Client: The target is an HTH arsR-type domain-containing protein.

Target sequence: MDQVEIFKALSNKTRLQILNWLKDPDLNFPEQKQHANFDHGVCVGQIQVKAGLTQSTVSEYLSTLQRAGLVKSTRVGQWTYYQRNEEAFDALSKIIQTDI

Starting minibinder: MTISERFDKQERLAIAEGLPEALRALRLARAAIMSANPAEISDEELDEAFDAFDELRADLAEDKRNQ

Predicted starting complex, target first:
């Protein structure tokens, strides 16, 4: 995890919303035509549509989240999927629970 | 102000303004900073990041007013 990248990634309303949607993809996104379940995450096109962003903006936001280690991407054929990096959030949650 | 005091101020503002998303983001950001070597973060990077959280609170507060 890169501390500065995490700090910056978490300071934007829409990036926080994307992370929230990725917590429960089944609740937030329709069934994907190219890959019916969300085992690899949500395709970029669906995230773009739900966020109401241009392609360049959604790509920048997902890249920022990925550099921070908060999401992971998986490419299957011509499609790219994103999911929360649960290991990163688990590590951060353990730190929050410590006595500091 | 120390880094910890800056986070404390930001969290108190998020609580006072009723912005739970901002508060959660600040707590995650604080956890990230505590997991690393503080000497690896410049004062400029810290200033930029805290300025961005001021903007986040302003954005979320505006959304709340428009509900």
């Amino acid at each position: 995890m890169d501390q500065v990248e995490i700090f910056k990634a978490l300071s934007n309303k829409t990036r926080l919303q994307i992370l929230n949607w990725l917590k429960d993809p089944d609740l937030n996104f329709p069934e994907q035509k190219q890959h019916a379940n969300f085992d690899h995450g949500v395709c970029v096109g669906q995230i773009q549509v739900k966020a109401g962003l241009t392609q360049s903006t959604v790509s920048e936001y997902l890249s920022t989240l990925q550099r921070a280690g908060l999401v992971k991407s998986t490419r299957v054929g011509q499609w790219t999927y994103y999911q929360r990096n649960e290991e990163a959030f688990d590590a951060l949650s353990k730190i929050i629970q410590t006595d500091i | 102000m120390t880094i910890s005091e800056r986070f404390d101020k930001q969290e108190r503002l998020a609580i006072a303004e009723g912005l739970p998303e901002a508060l959660r983001a600040l707590r995650l950001a604080r956890a990230a900073i505590m997991s690393a070597n503080p000497a690896e973060i410049s004062d400029e990077e810290l200033d930029e990041a805290f300025d961005a959280f001021d903007e986040l609170r302003a954005d979320l507060a505006e959304d709340k007013r428009n509900q």

Consultant: The structures and binding effects here, however plausible, are computed rather than measured.

Client: The first round makes the binder substitutions E17→D and A36→L. What happens?

Consultant: The pair is predicted to be harmless, with no gain. Position 17, in helix 1, has no lasting target contact either way, and in the loop L36 meets target Q3 just as alanine does. The starting design remains the parent, the best design so far, on which each round builds.

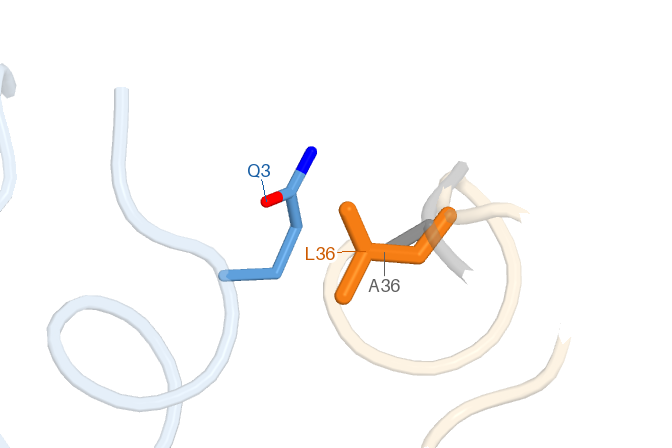
Binder A36→L beside target Q3, with the old side chain gray, the new one orange and the target's residues blue. Throughout, dashed lines are the polar contacts of just the one model drawn; the description keeps to bonds found in a majority of the models.

Client: What about R27→V, in helix 2?

Consultant: It is computed to be neutral. Arginine only grazes target I96, whereas valine rests against it. That is a reasonable hydrophobic pairing, but it brings no clear benefit and is not kept.

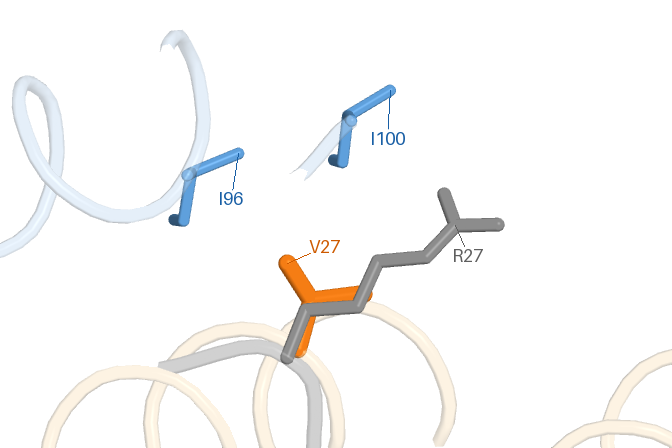
Binder R27→V with target I96 and I100.

Client: And A52→N with D63→E, in helix 3?

Consultant: Predicted binding is about the same, so the parent stays. Position 52 still just brushes target S11. E63 gives up aspartate's salt bridge to target K13 and only skims K13 and Q17, which suggests that the bridge is dispensable.

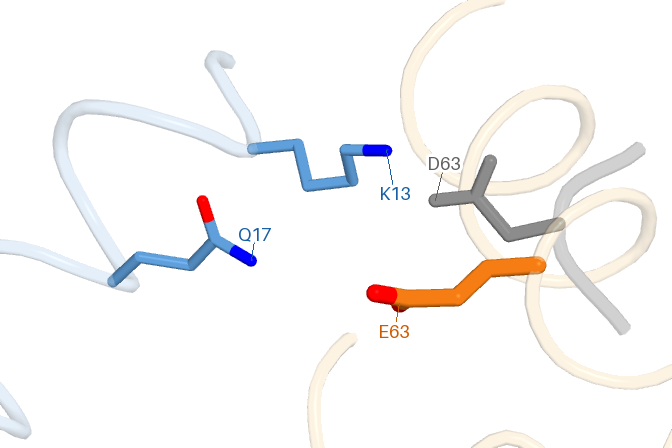
Binder D63→E with target K13 and Q17.

Client: How do A29→D and L60→V fare?

Consultant: They are predicted to be very harmful, leaving no reliable binding arrangement. In the parent, A29 lies against target F7 and L60 against target K13. Burying a carboxylate beside an aromatic ring is probably costly, though the shorter valine may contribute.

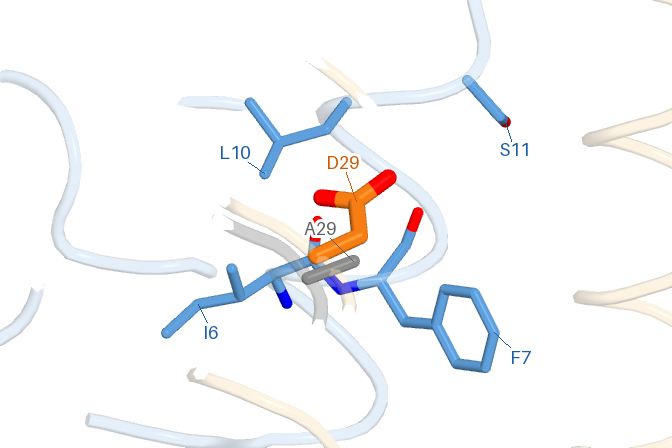
Binder A29→D, overlaid on the parent's pose, with target I6, F7, L10 and S11.

Client: What comes of A32→F with D63→W?

Consultant: This variant is predicted to bind more weakly. F32 keeps alanine's contact with target I6 and adds L70, A88 and L92, but binder L28 loses target L92 and binder A31 loses I95. W63 touches target K13 without a salt bridge. The ring at 32 may displace its neighbours, although either substitution could be responsible.

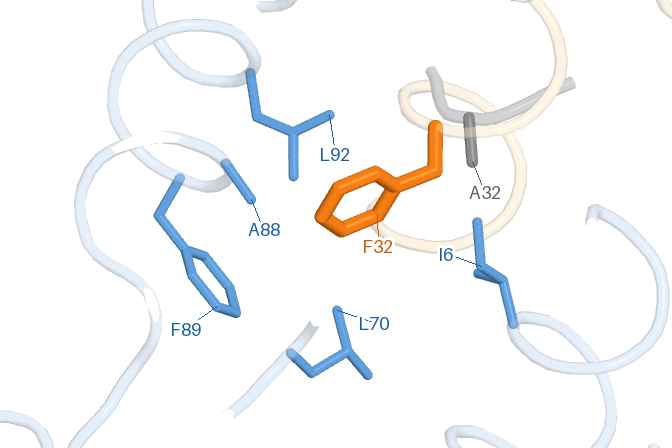
Binder A32→F among target I6, L70, A88, F89 and L92.

Client: Next, the binder's F7→Y and F53→P?

Consultant: These are computed to be strongly unfavorable, and no trustworthy complex emerges. In the parent, binder F7 meets the target's own F7, while F53 covers target F7, L10 and S11. Proline removes that ring and probably disrupts helix 3; the tyrosine's share is unknown.

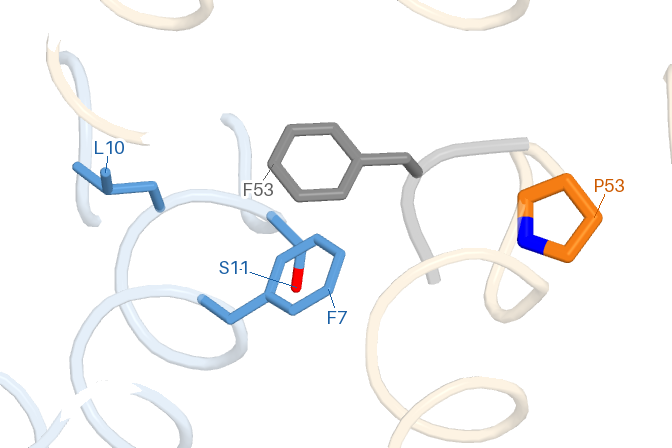
Binder F53→P, overlaid on the parent's pose, with target F7, L10 and S11.

Client: And A25→R with F53→A?

Consultant: The design is predicted to bind far more weakly, and its placement is uncertain. Alanine suits a helix but cannot cover the surface that F53 does. Arginine, meanwhile, brings bulk and charge to where A25 nestles against target L16. Either could spoil the fit.

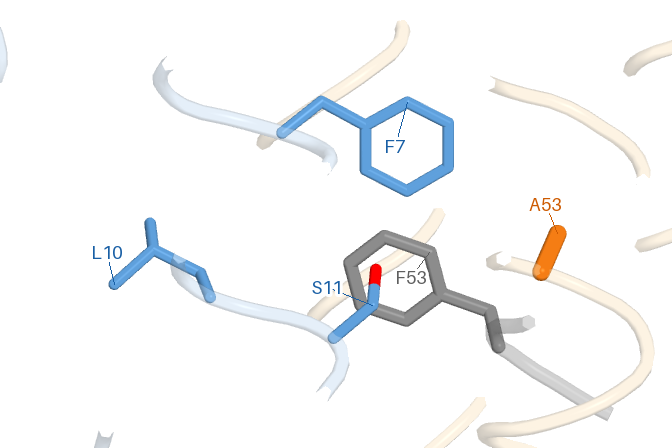
Binder F53→A with target F7, L10 and S11.

Client: What does L60→F do alone?

Consultant: It is predicted to be helpful, and this design becomes the parent. Leucine contacts target K13, whereas phenylalanine reaches L16 too, plausibly burying more hydrophobic surface. Elsewhere, binder I41 gains target F7, and binder E45 gains K8.

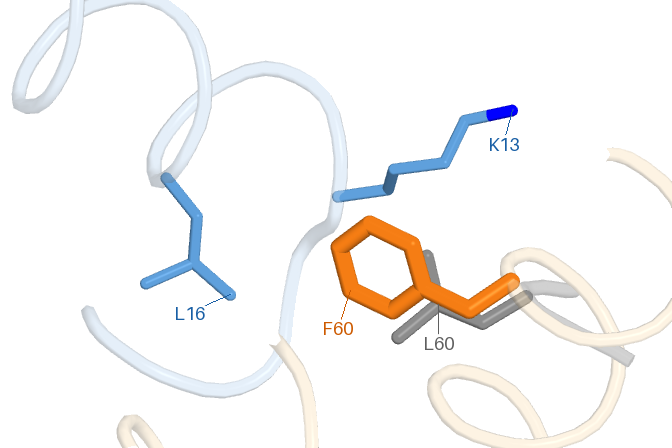
Binder L60→F with target K13 and L16.

Client: How about A52→L and L56→F, in helix 3?

Consultant: Together they are computed to be favorable, and both carry forward. A52 hardly reaches target S11, but L52 settles against target K8, while binder E45 loses its salt bridge to that lysine. F56 keeps leucine's partners, target S11, N12, K13 and L16. Leucine lying along the lysine's hydrocarbon stem could explain the gain, but it is not tested alone.

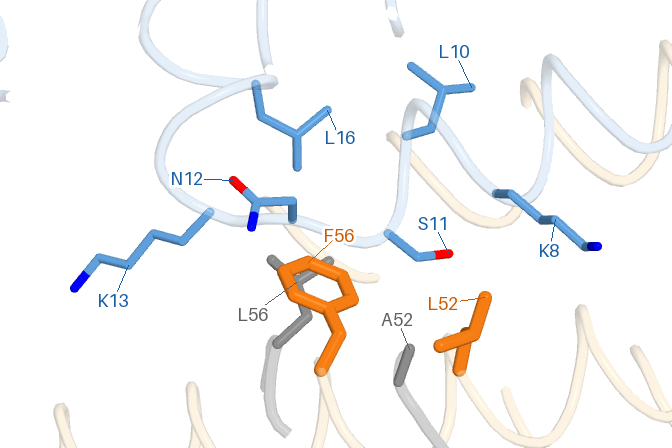
Binder A52→L and L56→F with target K8, L10, S11, N12, K13 and L16.

Client: What follows from binder F7→V and F56→Y?

Consultant: The pair is predicted to be very harmful, with no dependable docking. Valine removes the ring that meets target F7, and tyrosine adds a hydroxyl where F56 fits against target S11, N12, K13 and L16. Lost packing and a buried polar group are both possible causes.

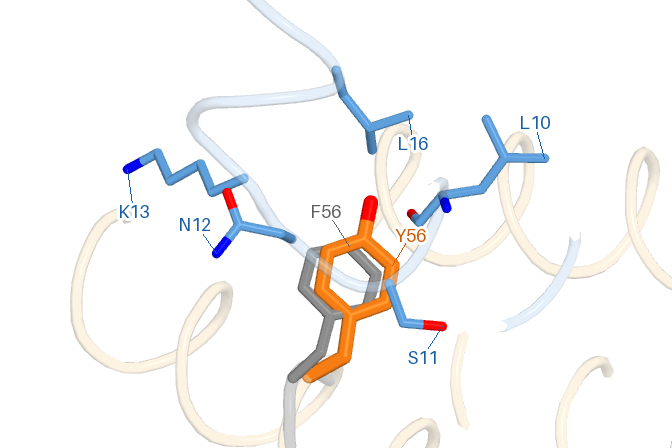
Binder F56→Y, overlaid on the parent's pose, with target L10, S11, N12, K13 and L16.

Client: And A25→S with F60→Y?

Consultant: This round is computed to be unfavorable. S25 retains target L16 and adds a hydrogen bond to the backbone of target L10. Y60 touches target K13, as F60 does in this parent. The contacts do not explain the loss; perhaps stripping water from a hydroxyl costs more than the new bond repays.

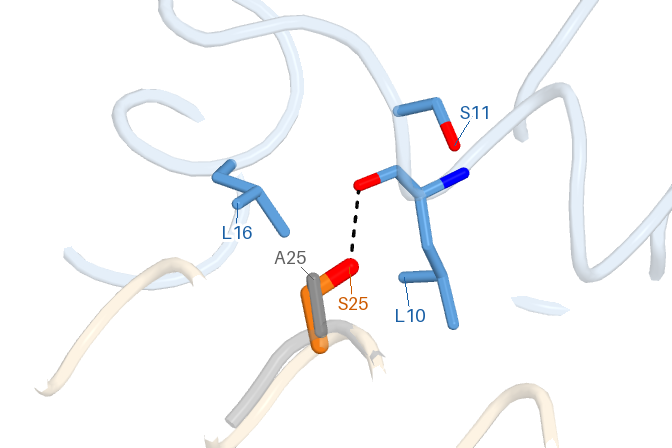
Binder A25→S with target L10, S11 and L16.

Client: What about A36→L with E45→D?

Consultant: The variant is predicted to bind more weakly. L36 keeps target Q3, adds a backbone hydrogen bond to it and reaches target M1, while D45 stays against target V4. Since A36→L is tolerated in the first round, aspartate's poorer fit to a helix is a possible cause.

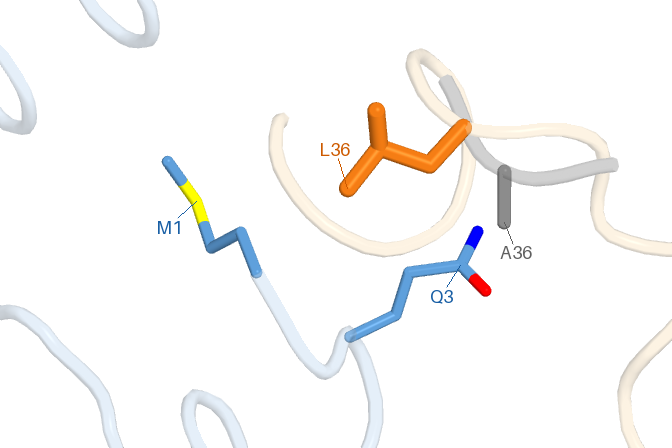
Binder A36→L with target M1 and Q3.

Client: How do A36→M and F56→Y compare with the parent?

Consultant: They are computed to be highly unfavorable. M36 still meets target Q3, but Y56 loses target L16, and binder I41 loses V4. Both pairs containing Y56 fare badly, which suggests that its hydroxyl is poorly accommodated.

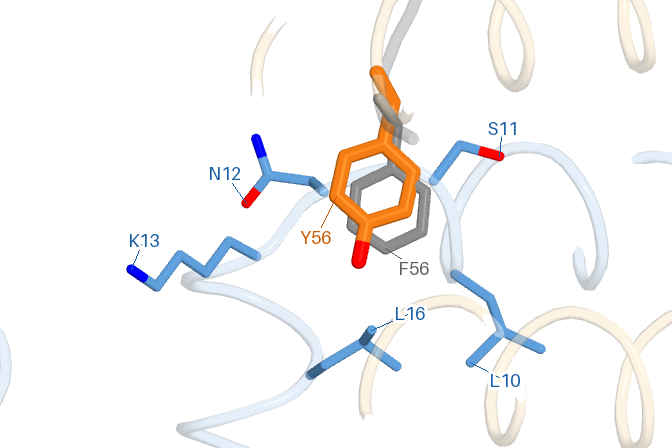
Binder F56→Y with target L10, S11, N12, K13 and L16.

Client: And A49→F with F56→H?

Consultant: These are predicted to be very harmful, and the binder shifts on the target. A49 fits against target F7 and K8; F49 instead meets F7, L10 and S11. H56 retains only target K13, and the two chains' F7 residues separate. Bulk at 49 may force the move, while polar histidine may suit target L16 poorly.

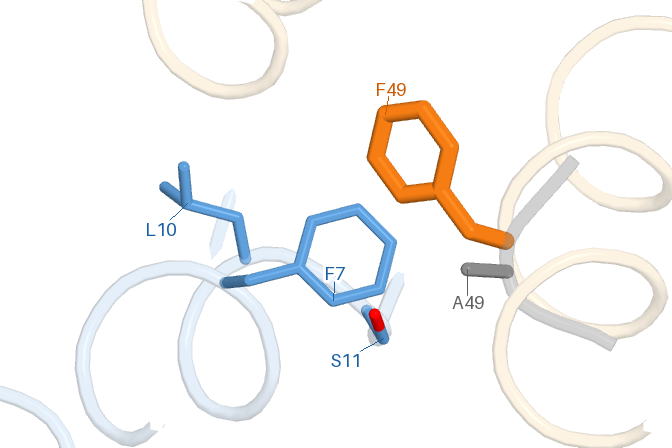
Binder A49→F with target F7, L10 and S11, the parent overlaid on the new pose.

Client: What happens with A39→E and F56→L?

Consultant: The design is predicted to bind more tightly and becomes the parent. Loop position 39 has no persistent target contact before or after. The restored L56 keeps target S11, N12, K13 and L16, binder F60 regains L16, and binder I33 gains a backbone hydrogen bond to target Q3. Leucine may leave F60 more room, though an indirect effect of E39 is possible.

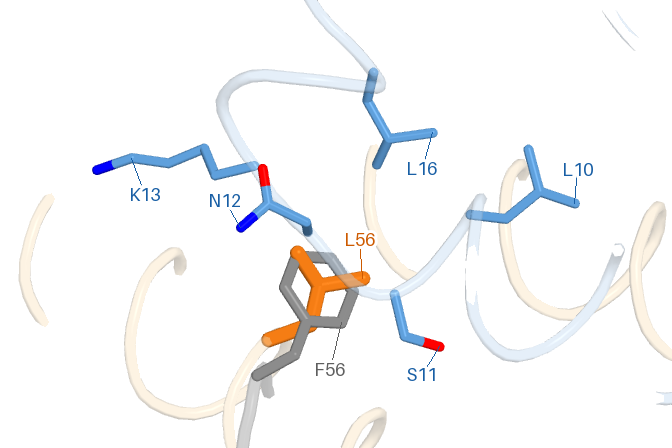
Binder F56→L with target L10, S11, N12, K13 and L16.

Client: And D51→E, in helix 3?

Consultant: It is predicted to be harmless but no help, so it is not kept. The charge is unchanged, and neither side chain steadily engages the target.

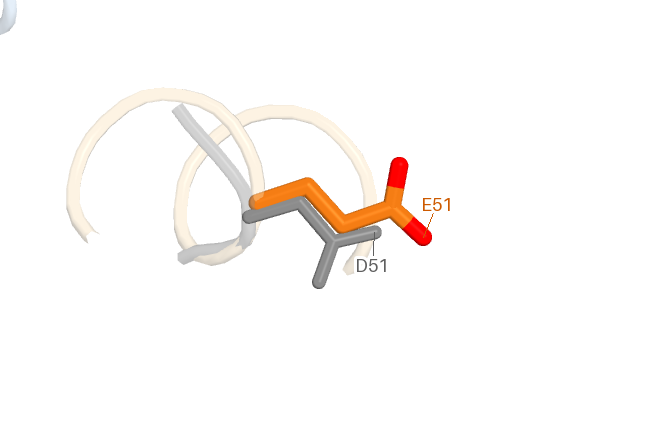
Binder D51→E, with no target residue near enough to draw.

Client: What do F50→M and F60→I do?

Consultant: This variant is predicted to bind much more weakly. M50 loses phenylalanine's contact with target F7. I60 loses target L16 and scarcely reaches K13. Thinner hydrophobic coverage at both sites probably accounts for the drop.

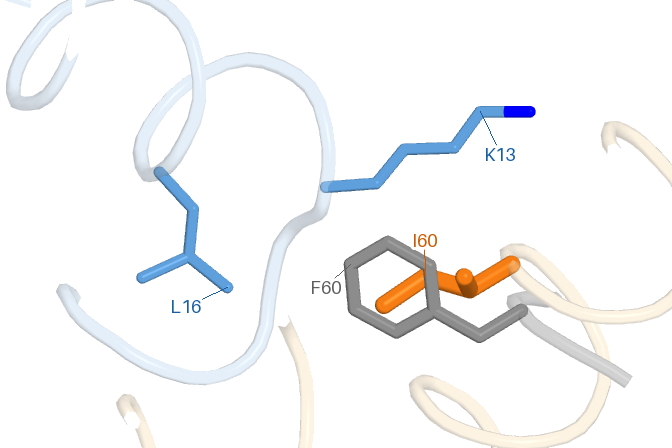
Binder F60→I with target K13 and L16.

Client: How about A36→Q with F60→M?

Consultant: The combination is computed to be favorable, and both enter the parent. Where A36 only grazes target Q3, Q36 makes a backbone hydrogen bond to it. M60 keeps target K13 but not L16, and binder F53 regains target S11. The bond may help, yet L36 also forms one in an unfavorable pair, so flexible methionine could matter as much.

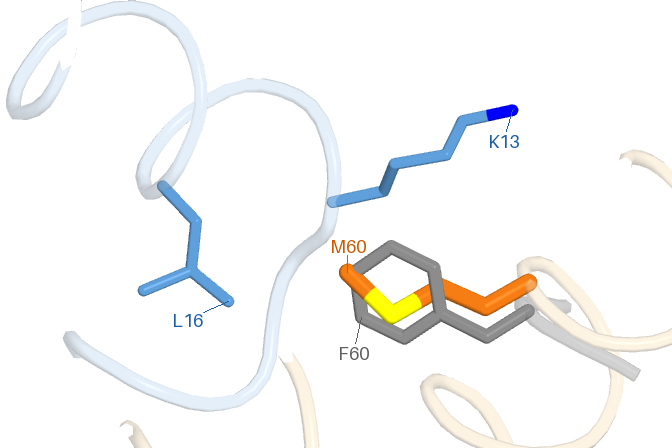
Binder F60→M with target K13 and L16.

Client: And A49→W with F53→Y?

Consultant: They are predicted to be severely harmful, and the parent stands. The binder moves, W49 keeps target F7 but loses K8, and Y53 no longer holds target F7 or S11. As with F49, a large ring may wedge helix 3 away, although the hydroxyl at 53 could also interfere.

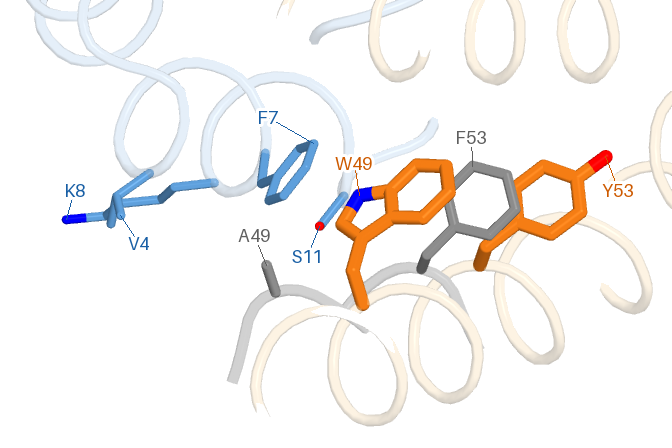
Binder A49→W and F53→Y with target V4, F7, K8 and S11.

Client: Which design is best overall?

Consultant: The one carrying A36→Q, A39→E, A52→L and L60→M. It is predicted to bind far more tightly than the start, with a confidently modelled interface.

Final sequence: MTISERFDKQERLAIAEGLPEALRALRLARAAIMSQNPEEISDEELDEAFDLFDELRADMAEDKRNQ

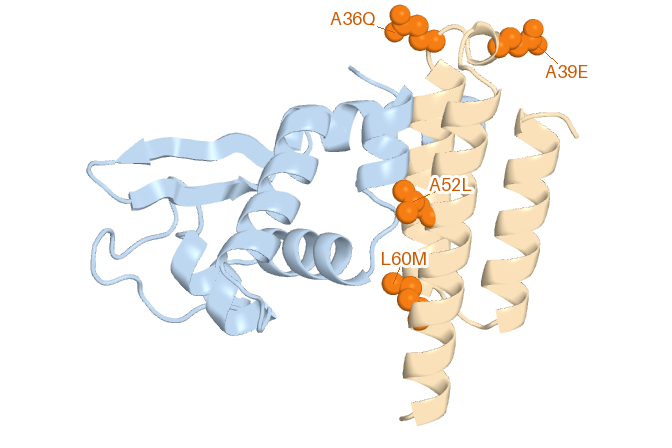
The final complex, with the target pale blue, the binder pale orange and side chains that differ from the start as orange spheres.

Client: So what does this target want from a binder?

Consultant: The predictions favor a hydrophobic cluster around target F7, with phenylalanines at binder positions 7, 50 and 53, isoleucine at 33 and small alanines at 29 and 49. Nearby, binder L28, A31 and A32 cover target F89, L92, I95 and I6.

Against target L16, they favor alanine at 25 and leucine at 56, where phenylalanine also fits. The target's lysines appear to welcome nonpolar neighbours: leucine at 52 for K8, and methionine or phenylalanine at 60 for K13, with binder E48 and D63 supplying salt bridges. Binder A32, I33 and Q36 make backbone hydrogen bonds to target Q3.

The predictions disfavor polar or charged side chains at 25, 29 and 56, large rings at 32 and 49, valine or isoleucine at 60, and replacing the core phenylalanines. These warnings come from paired substitutions, so the blame on any single position remains an inference.